# Designing a minibinder against a bacterial phosphoribulokinase / uridine kinase family protein

Target sequence: MEQRKALLQRIATAIANRVNSATLCVAVDGVDGAGKSTFADELWGVLHGDGIKVIRASVDGFHNPKVIRYRKGRYSPEGFYYDSYDYEALKRLLLDPLAPAGSGVYTTAVFNHVMDRPVVVSPREATRGHVLLFDGIFLQRPELSGYWDLSLYLDIRSDTSVSRLQLRDSGPCSPDHPLNRRYTGGQAFYRQRCHPMEKAHIIVDNNELARPFIVKWDDRSPN

Starting binder: MDIWDIFEKMHDFKERLIEAESVEEIEEAVEEFLKYLRKLLEEVREKMRREGSSESLEQSEEYLLMFIRRAEAFKENILKLANQ

In silico complex, binder last:
Amino acid sequence: MEQRKALLQRIATAIANRVNSATLCVAVDGVDGAGKSTFADELWGVLHGDGIKVIRASVDGFHNPKVIRYRKGRYSPEGFYYDSYDYEALKRLLLDPLAPAGSGVYTTAVFNHVMDRPVVVSPREATRGHVLLFDGIFLQRPELSGYWDLSLYLDIRSDTSVSRLQLRDSGPCSPDHPLNRRYTGGQAFYRQRCHPMEKAHIIVDNNELARPFIVKWDDRSPN
Amino acid sequence: MDIWDIFEKMHDFKERLIEAESVEEIEEAVEEFLKYLRKLLEEVREKMRREGSSESLEQSEEYLLMFIRRAEAFKENILKLANQ
């Protein structure tokens, strides 16, 4: 617990030091089961406690409908990578408005993937000095990579990923099961094309939730 | 609002869910966590009534409501499954 608190505070301090008049866009990337949403929610709380204004959103609010997501089949790694999310809606409704020349009027979700239905989230207006804290998979795709002022990557081993997904989704244990191959194949596809760990400013090992640790910390200023 | 106390309470809640052996134990764990969060939310809202709204207080409210809504949805799902 104390090691996790210290790590979260260190990252929050790095974010706070980068805040300026524009919205600072922070990505929390990682494989399925890496703990991205939990980590981002915790980071949100720490940032808020430090007086930083946060816009919290997730790629989960921008899923495509099932009929599109599974167009290449239920078990397709390529379908997972290409068809899971509506990247045009994400850019148009959240990322572009928050970019330096943007309107400042954004929305945080367009789709509920559990219900497989569109949602309407009332637009909000960003003021000066906000941080967008955005978690998801595949965040270093060409469509998205240019938006992130600071990028984190949560790293876990494959067996940890499969175990966490099994517990969360009552899914299969075997890495070779078609469902797990969709997830691992999609992530392999992503890593090979987009090199997310090389692009990330900060890499966190999150295999032991109470004792995460920094694997990479890039001191370079984004300019 | 003490963020670190919230993190400890959330951890305790999750541990109780893992150890629970009945729907009743799950429901008790959820209600205790909700009682804690609702107390914090009322403290934030009382401060808003006393001092007026601010971006900081609105952020505190939004953060607490996120956890409350998730816990309420979880409870609703468990009760529906128990009644099948």
């Amino acid at each position: 617990m104390e090691q996790r608190k210290a790590l979260l505070q260190r990252i929050a301090t790095a974010i706070a030091n980068r805040v300026n008049s524009a919205t600072l866009c922070v990505a929390v990337d990682g494989v399925d089961g890496a703990g991205k949403s939990t980590f981002a929610d915790e980071l949100w709380g720490v940032l808020h406690g430090d007086g930083i204004k946060v816009i919290r959103a997730s790629v989960d609010g921008f899923h495509n409908p099932k009929v599109i997501r599974y167009r290449k089949g239920r078990y397709s790694p390529e379908g997972f990578y290409y068809d899971s999310y509506d990247y045009e809606a994400l850019k148009r409704l959240l990322l572009d408005p928050l970019a330096p020349a943007g309107s400042g009027v954004y929305t945080t979700a367009v789709f509920n993937h559990v219900m497989d239905r569109p949602v309407v989230v009332s637009p909000r207006e960003a003021t000066r000095g906000h941080v967008l804290l955005f978690d998801g998979i595949f965040l270093q795709r060409p469509e998205l990579s240019g938006y992130w002022d600071l990028s984190l990557y949560l790293d876990i081993r494959s067996d940890t990923s499969v175990s966490r997904l099994q517990l969360r989704d009552s899914g299969p244990c075997s890495p070779d099961h078609p469902l797990n191959r969709r997830y691992t194949g999609g992530q392999a596809f992503y890593r090979q094309r987009c090199h997310p760990m090389e692009k990330a400013h900060i890499i966190v090992d999150n295999n032991e939730l109470a004792r995460p640790f920094i694997v990479k910390w890039d001191d370079r200023s984004p300019n | 609002m003490d963020i670190w106390d919230i993190f400890e309470k959330m951890h305790d809640f999750k541990e109780r869910l893992i150890e629970a052996e009945s729907v009743e134990e799950i429901e008790e764990a959820v209600e205790e966590f909700l009682k804690y969060l609702r107390k914090l939310l009322e403290e934030v809202r009382e401060k808003m009534r006393r001092e007026g709204s601010s971006e900081s207080l609105e952020q505190s409210e939004e953060y607490l409501l996120m956890f409350i809504r998730r816990a309420e949805a979880f409870k609703e799902n468990i009760l529906k499954l128990a009644n099948q």

All structures and binding outcomes here were predicted from models of the target–binder complex rather than measured.

Step 1. With Ile18Pro and Ser60Asn in place, predicted binding rose. In the binder's first helix, Pro18 met the target's Leu167, where isoleucine had made no steady contact. In the third helix, Asn60 kept serine's hydrogen bond to the target's His48. The binder's Trp4 also gained packing against target Leu8 and Gln9. Neither swap could be credited alone, and both were carried forward in the current lead.

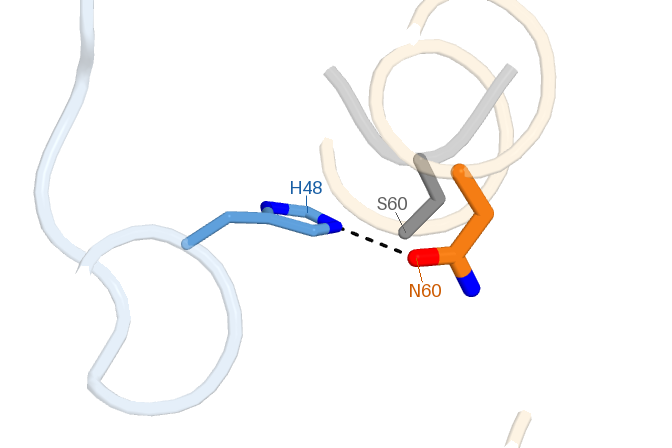
Ser60Asn beside the target's His48, with the old side chain in gray, the new one in orange and target residues in blue. These views use one predicted model apiece and draw its polar contacts as dashes; some don't hold up in repeat predictions, and the text doesn't count them.

Step 2. The variant with Glu8Phe and Tyr63Trp had lower predicted affinity than the current lead. Phe8, in the first helix, added a contact with the target's Met1. Trp63, in the third, reproduced tyrosine's hydrogen bond to the backbone of target Asp41 and its packing on Trp44 and Gly45. Pro18 lost its contact, but others appeared, so the contacts did not readily explain the decline. Both swaps were dropped.

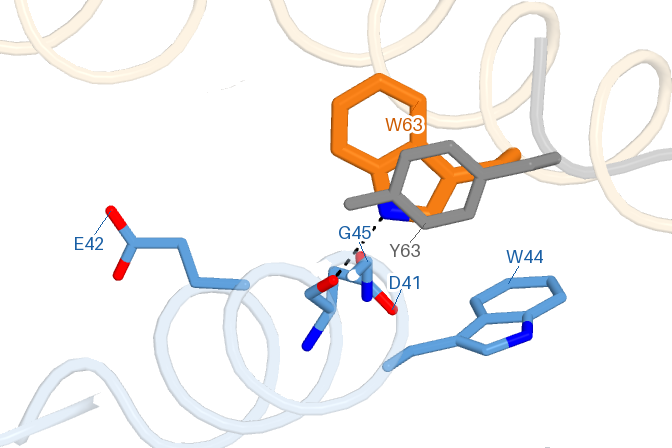
Tyr63Trp with the target's Asp41, Glu42, Trp44 and Gly45.

Step 3. The sequence containing Met10Phe and Leu79Lys was predicted to bind far more loosely. Met10, in the first helix, had lain against the target's Thr38 and Glu42, whereas the stiffer phenylalanine reached only Thr38. Third-helix position 79 made no steady target contact either way, though a charge there might have disturbed the binder's own fold. Neither swap was kept.

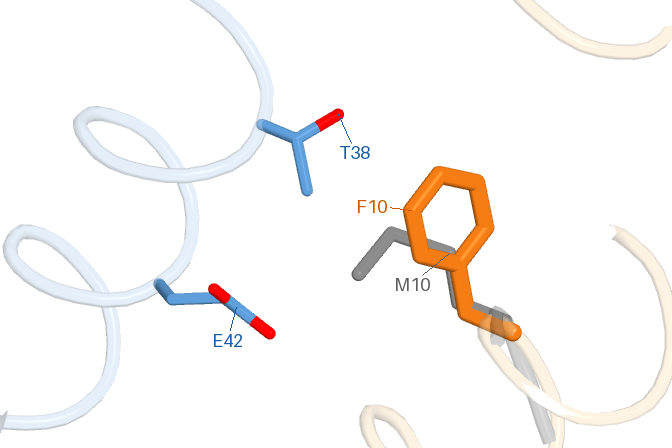
Met10Phe with the target's Thr38 and Glu42.

Step 4. With His11Trp and Tyr63Trp, modelled binding fell sharply. His11, in the first helix, had touched the target's Met1 and Arg4 and hydrogen-bonded to Arg4 and Glu42. Tryptophan gave up the Arg4 bond but spread onto Thr38, Glu42 and Leu209. Trp63 again matched tyrosine's contacts, while the binder's Arg70 lost a hydrogen bond to target Ser37 and Pro18 left Leu167. The pair was discarded, with the share of each swap unresolved.

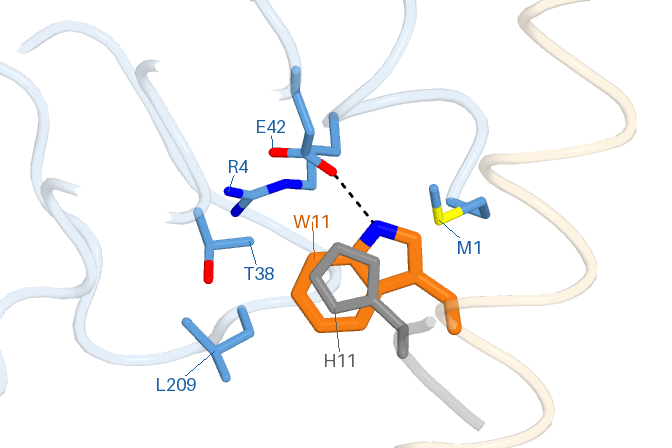
His11Trp among the target's Met1, Arg4, Thr38, Glu42 and Leu209.

Step 5. Met10Phe together with Asn60Ser decreased computed affinity relative to the current lead. Phe10 again missed the target's Glu42, and the restored serine still hydrogen-bonded to His48. Nearby, the binder's Ile3, Trp4 and His11 each lost a contact, hinting that phenylalanine shifted how the first helix sat. The current lead stood.

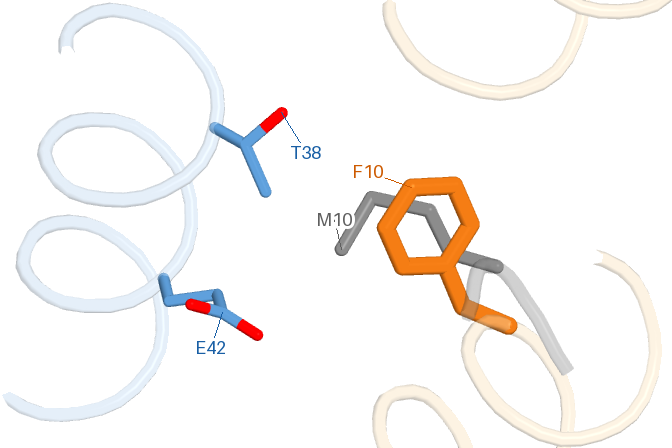
Met10Phe next to the target's Thr38 and Glu42.

Step 6. The sequence carrying Ile3Val and His11Trp was predicted to bind more tightly. Near the start of the first helix, the smaller Val3 stayed on the target's Gly45 but let go of Val46. Trp11 covered target Met1, Arg4, Thr38, Glu42 and Leu209 and kept the hydrogen bond to Glu42, while Pro18 lost Leu167. The broad indole ring plausibly helped by burying more surface. Since it made the same contacts in step 4, the difference probably lay with its partner swap, Tyr63Trp then or Ile3Val now. Both new residues joined the current lead.

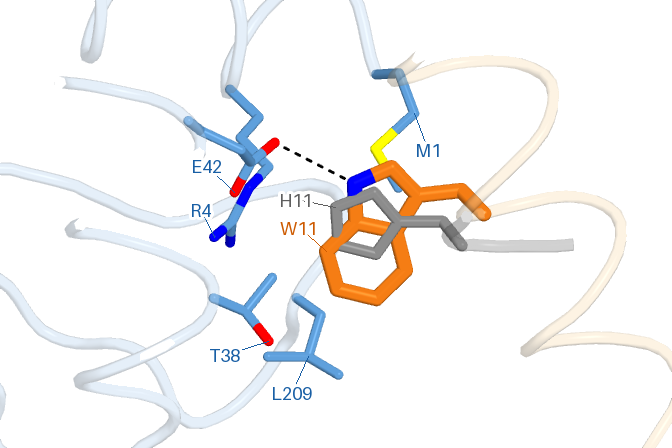
His11Trp with the target's Met1, Arg4, Thr38, Glu42 and Leu209.

Step 7. With Trp4Glu alone, predicted binding dropped steeply. This first-helix tryptophan had rested against the target's Lys5, Leu8, Gln9 and Val46, and glutamate replaced all of that with a salt bridge to Lys5. An exposed charge pair apparently could not make up for uncovering a partly hydrophobic patch, and Trp4 stayed.

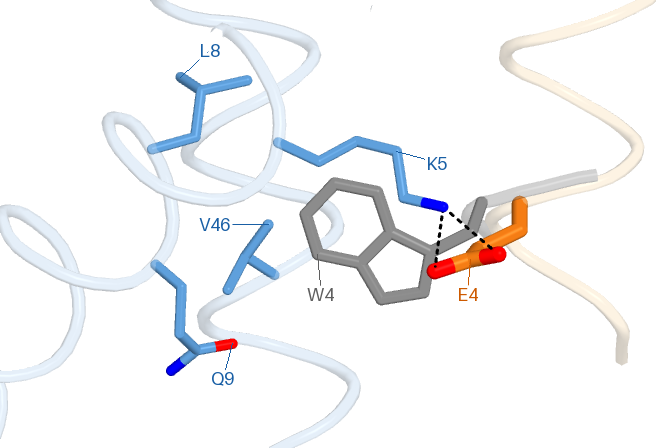
Trp4Glu with the target's Lys5, Leu8, Gln9 and Val46.

Step 8. The variant bearing Glu55His and Met66Gln, both in the third helix, showed reduced predicted affinity. Glu55 had packed against the target's Lys53 and formed a salt bridge with it, but the largely neutral histidine made no steady contact. Met66 had spanned target Asp41 and Trp44, while the more polar glutamine touched only Trp44. Either loss could have mattered, and neither swap was retained.

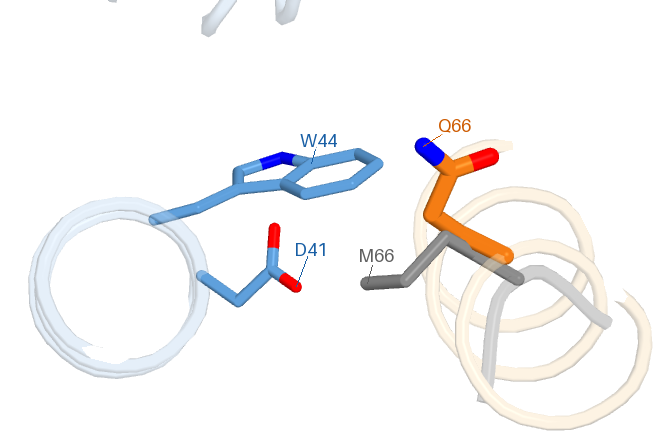
Met66Gln with the target's Asp41 and Trp44.

Step 9. The sequence with Glu55Trp and Tyr63His bound much more loosely in the prediction. Trp55 leaned on the target's Lys53 but could not form the salt bridge. His63 preserved the bond to the Asp41 backbone and the contact with Trp44, yet its smaller ring lost Gly45. Glycine has no side chain, so it leaves a flat spot on a helix that tyrosine may have covered better. The pair was set aside.

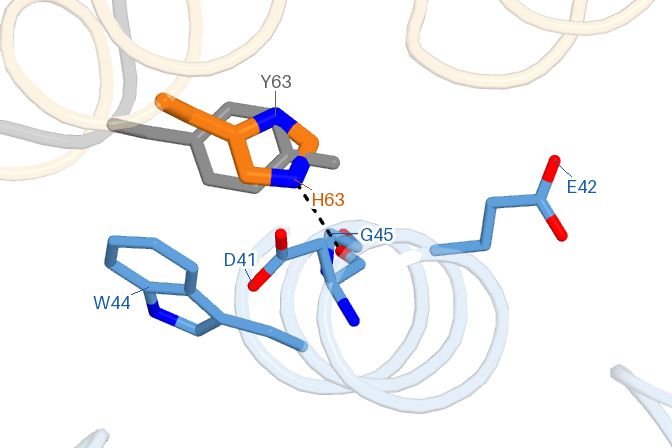
Tyr63His with the target's Asp41, Glu42, Trp44 and Gly45.

Step 10. With Val3Ser and Trp11Glu in place, computed binding fell a long way. Ser3 remained on the target's Gly45 and added a hydrogen bond to its backbone. Glu11, however, kept only Met1 from tryptophan's broad footprint, and its charge may have been unwelcome near target Glu42. The binder's Trp4, Phe7 and Met10 also shed contacts. Position 11 seemed the likelier cause, and both swaps were dropped.

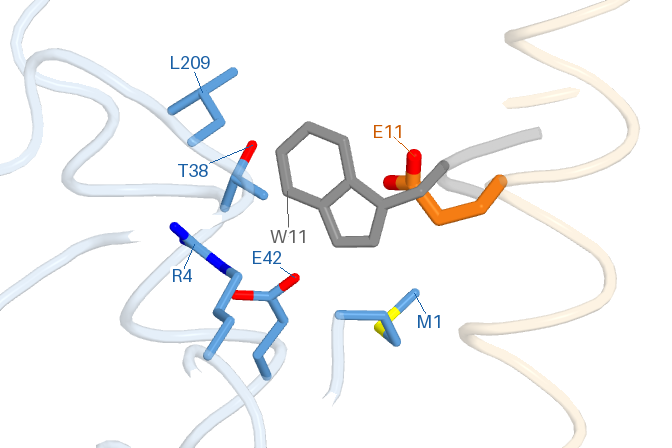
Trp11Glu among the target's Met1, Arg4, Thr38, Glu42 and Leu209.

Step 11. The Phe7Pro variant had far lower predicted affinity than the current lead. Phenylalanine had packed against the target's Glu42 and Val46, while proline held only Glu42. Proline also lacks the backbone NH that a helix uses for hydrogen bonding, so it may have distorted the first helix amid its contact residues. New polar contacts elsewhere did not compensate, and Phe7 remained.

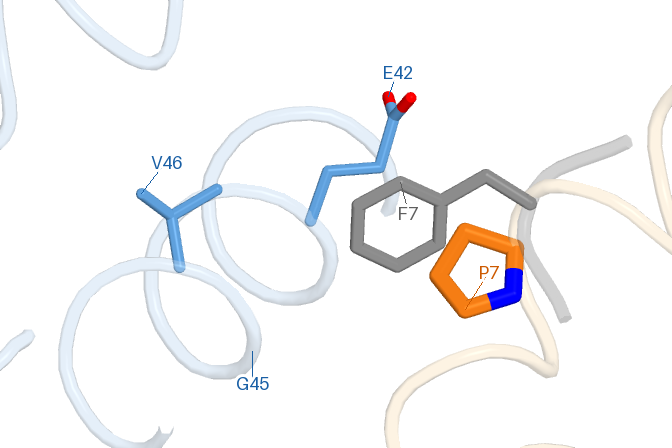
Phe7Pro with the target's Glu42, Gly45 and Val46.

Step 12. The sequence containing Glu15Arg and Asn60Val was expected to bind more loosely. Neither residue at first-helix position 15 steadily touched the target. Val60 packed against the target's His48 but could not hydrogen-bond to it as serine and asparagine had. This suggested a preference for a polar side chain, although the charge reversal at 15 could have contributed. The current lead was unchanged.

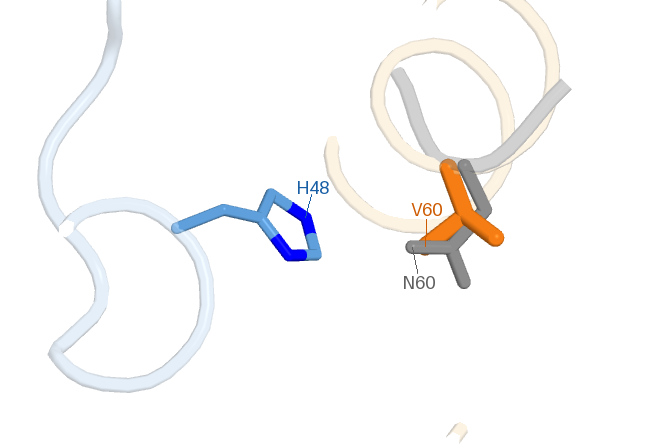
Asn60Val beside the target's His48.

Step 13. With Tyr63Met and Phe67Tyr, predicted binding fell heavily. Met63 lay against the target's Trp44, Gly45 and His48 but lost the hydrogen bond to the Asp41 backbone. One helical turn along, Tyr67 took over that bond, where phenylalanine had only grazed Asp41. Meanwhile the binder's Met10 and Trp11 both lost target Thr38, and Trp11 also lost Leu209. Relocating the bond may have tilted the binder, and neither swap was kept.

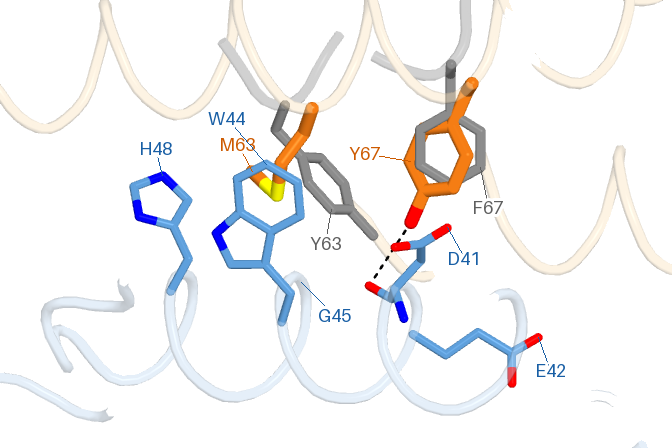
Tyr63Met and Phe67Tyr with the target's Asp41, Glu42, Trp44, Gly45 and His48.

Step 14. Arg70Lys on its own increased modelled affinity relative to the current lead. This third-helix lysine preserved the salt bridge with the target's Asp41 and made a hydrogen bond to Ser37, which arginine lacked in that design. Both residues sat near the like charge of target Arg56. Lysine's compact amino group perhaps fitted between Ser37 and Asp41 more easily, and the swap was carried forward.

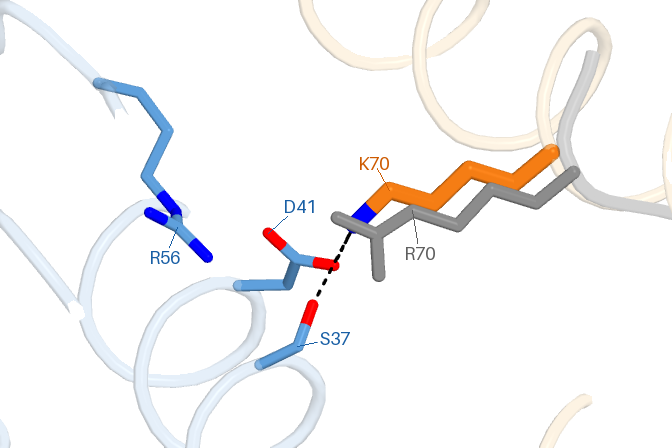
Arg70Lys with the target's Ser37, Asp41 and Arg56.

Step 15. The sequence combining Met10Phe and Tyr63Trp was predicted to bind far less tightly. Phe10 once more lost the target's Glu42, Trp63 kept tyrosine's contacts, and the binder's Glu8 came close to the like-charged target Glu2. Every variant containing either swap had fared worse, although neither was tested alone. Both were discarded.

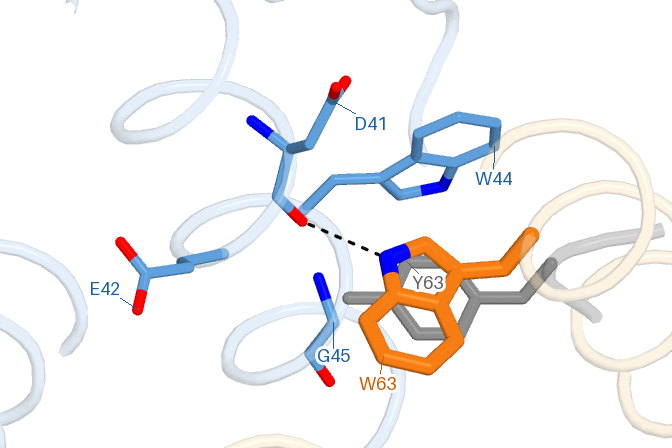
Tyr63Trp next to the target's Asp41, Glu42, Trp44 and Gly45.

The best design overall came from step 14 and carried Ile3Val, His11Trp, Ile18Pro, Ser60Asn and Arg70Lys. Its predicted binding was far stronger than that of the start, and its interface was modelled with confidence.

Final binder: MDVWDIFEKMWDFKERLPEAESVEEIEEAVEEFLKYLRKLLEEVREKMRREGSSESLEQNEEYLLMFIRKAEAFKENILKLANQ

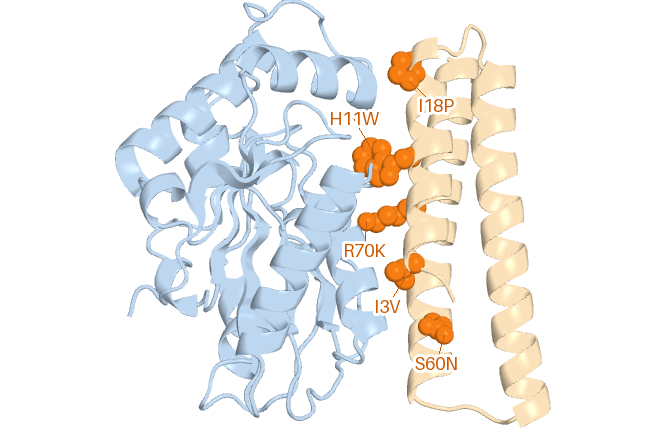
The final complex, with the target in pale blue, the binder in pale orange and side chains that differ from the start as orange spheres.

On the binder's first helix, the predictions favored broad, nonpolar coverage: Trp4 over the target's Lys5, Leu8 and Val46, Phe7 on Glu42 and Val46, flexible Met10 across Thr38 and Glu42, and Trp11 reaching from Met1 to Leu209. A small valine sufficed at position 3.

On the third helix, they favored Tyr63 lying over the target's Trp44 and Gly45 while bonding to the Asp41 backbone, with Met66 alongside. Around these, the favored partners were an acid at 55 for target Lys53, a hydrogen-bonding residue at 60 for His48, and lysine at 70 for Ser37 and Asp41. The binder's Gln59 and Glu62, never varied, also engaged His48 and Arg124 respectively.

The clearest things to avoid, by these predictions, were glutamate at binder position 4 and proline at 7. Evidence from paired swaps also argued against phenylalanine at 10, glutamate at 11, and tryptophan, histidine or methionine in place of Tyr63.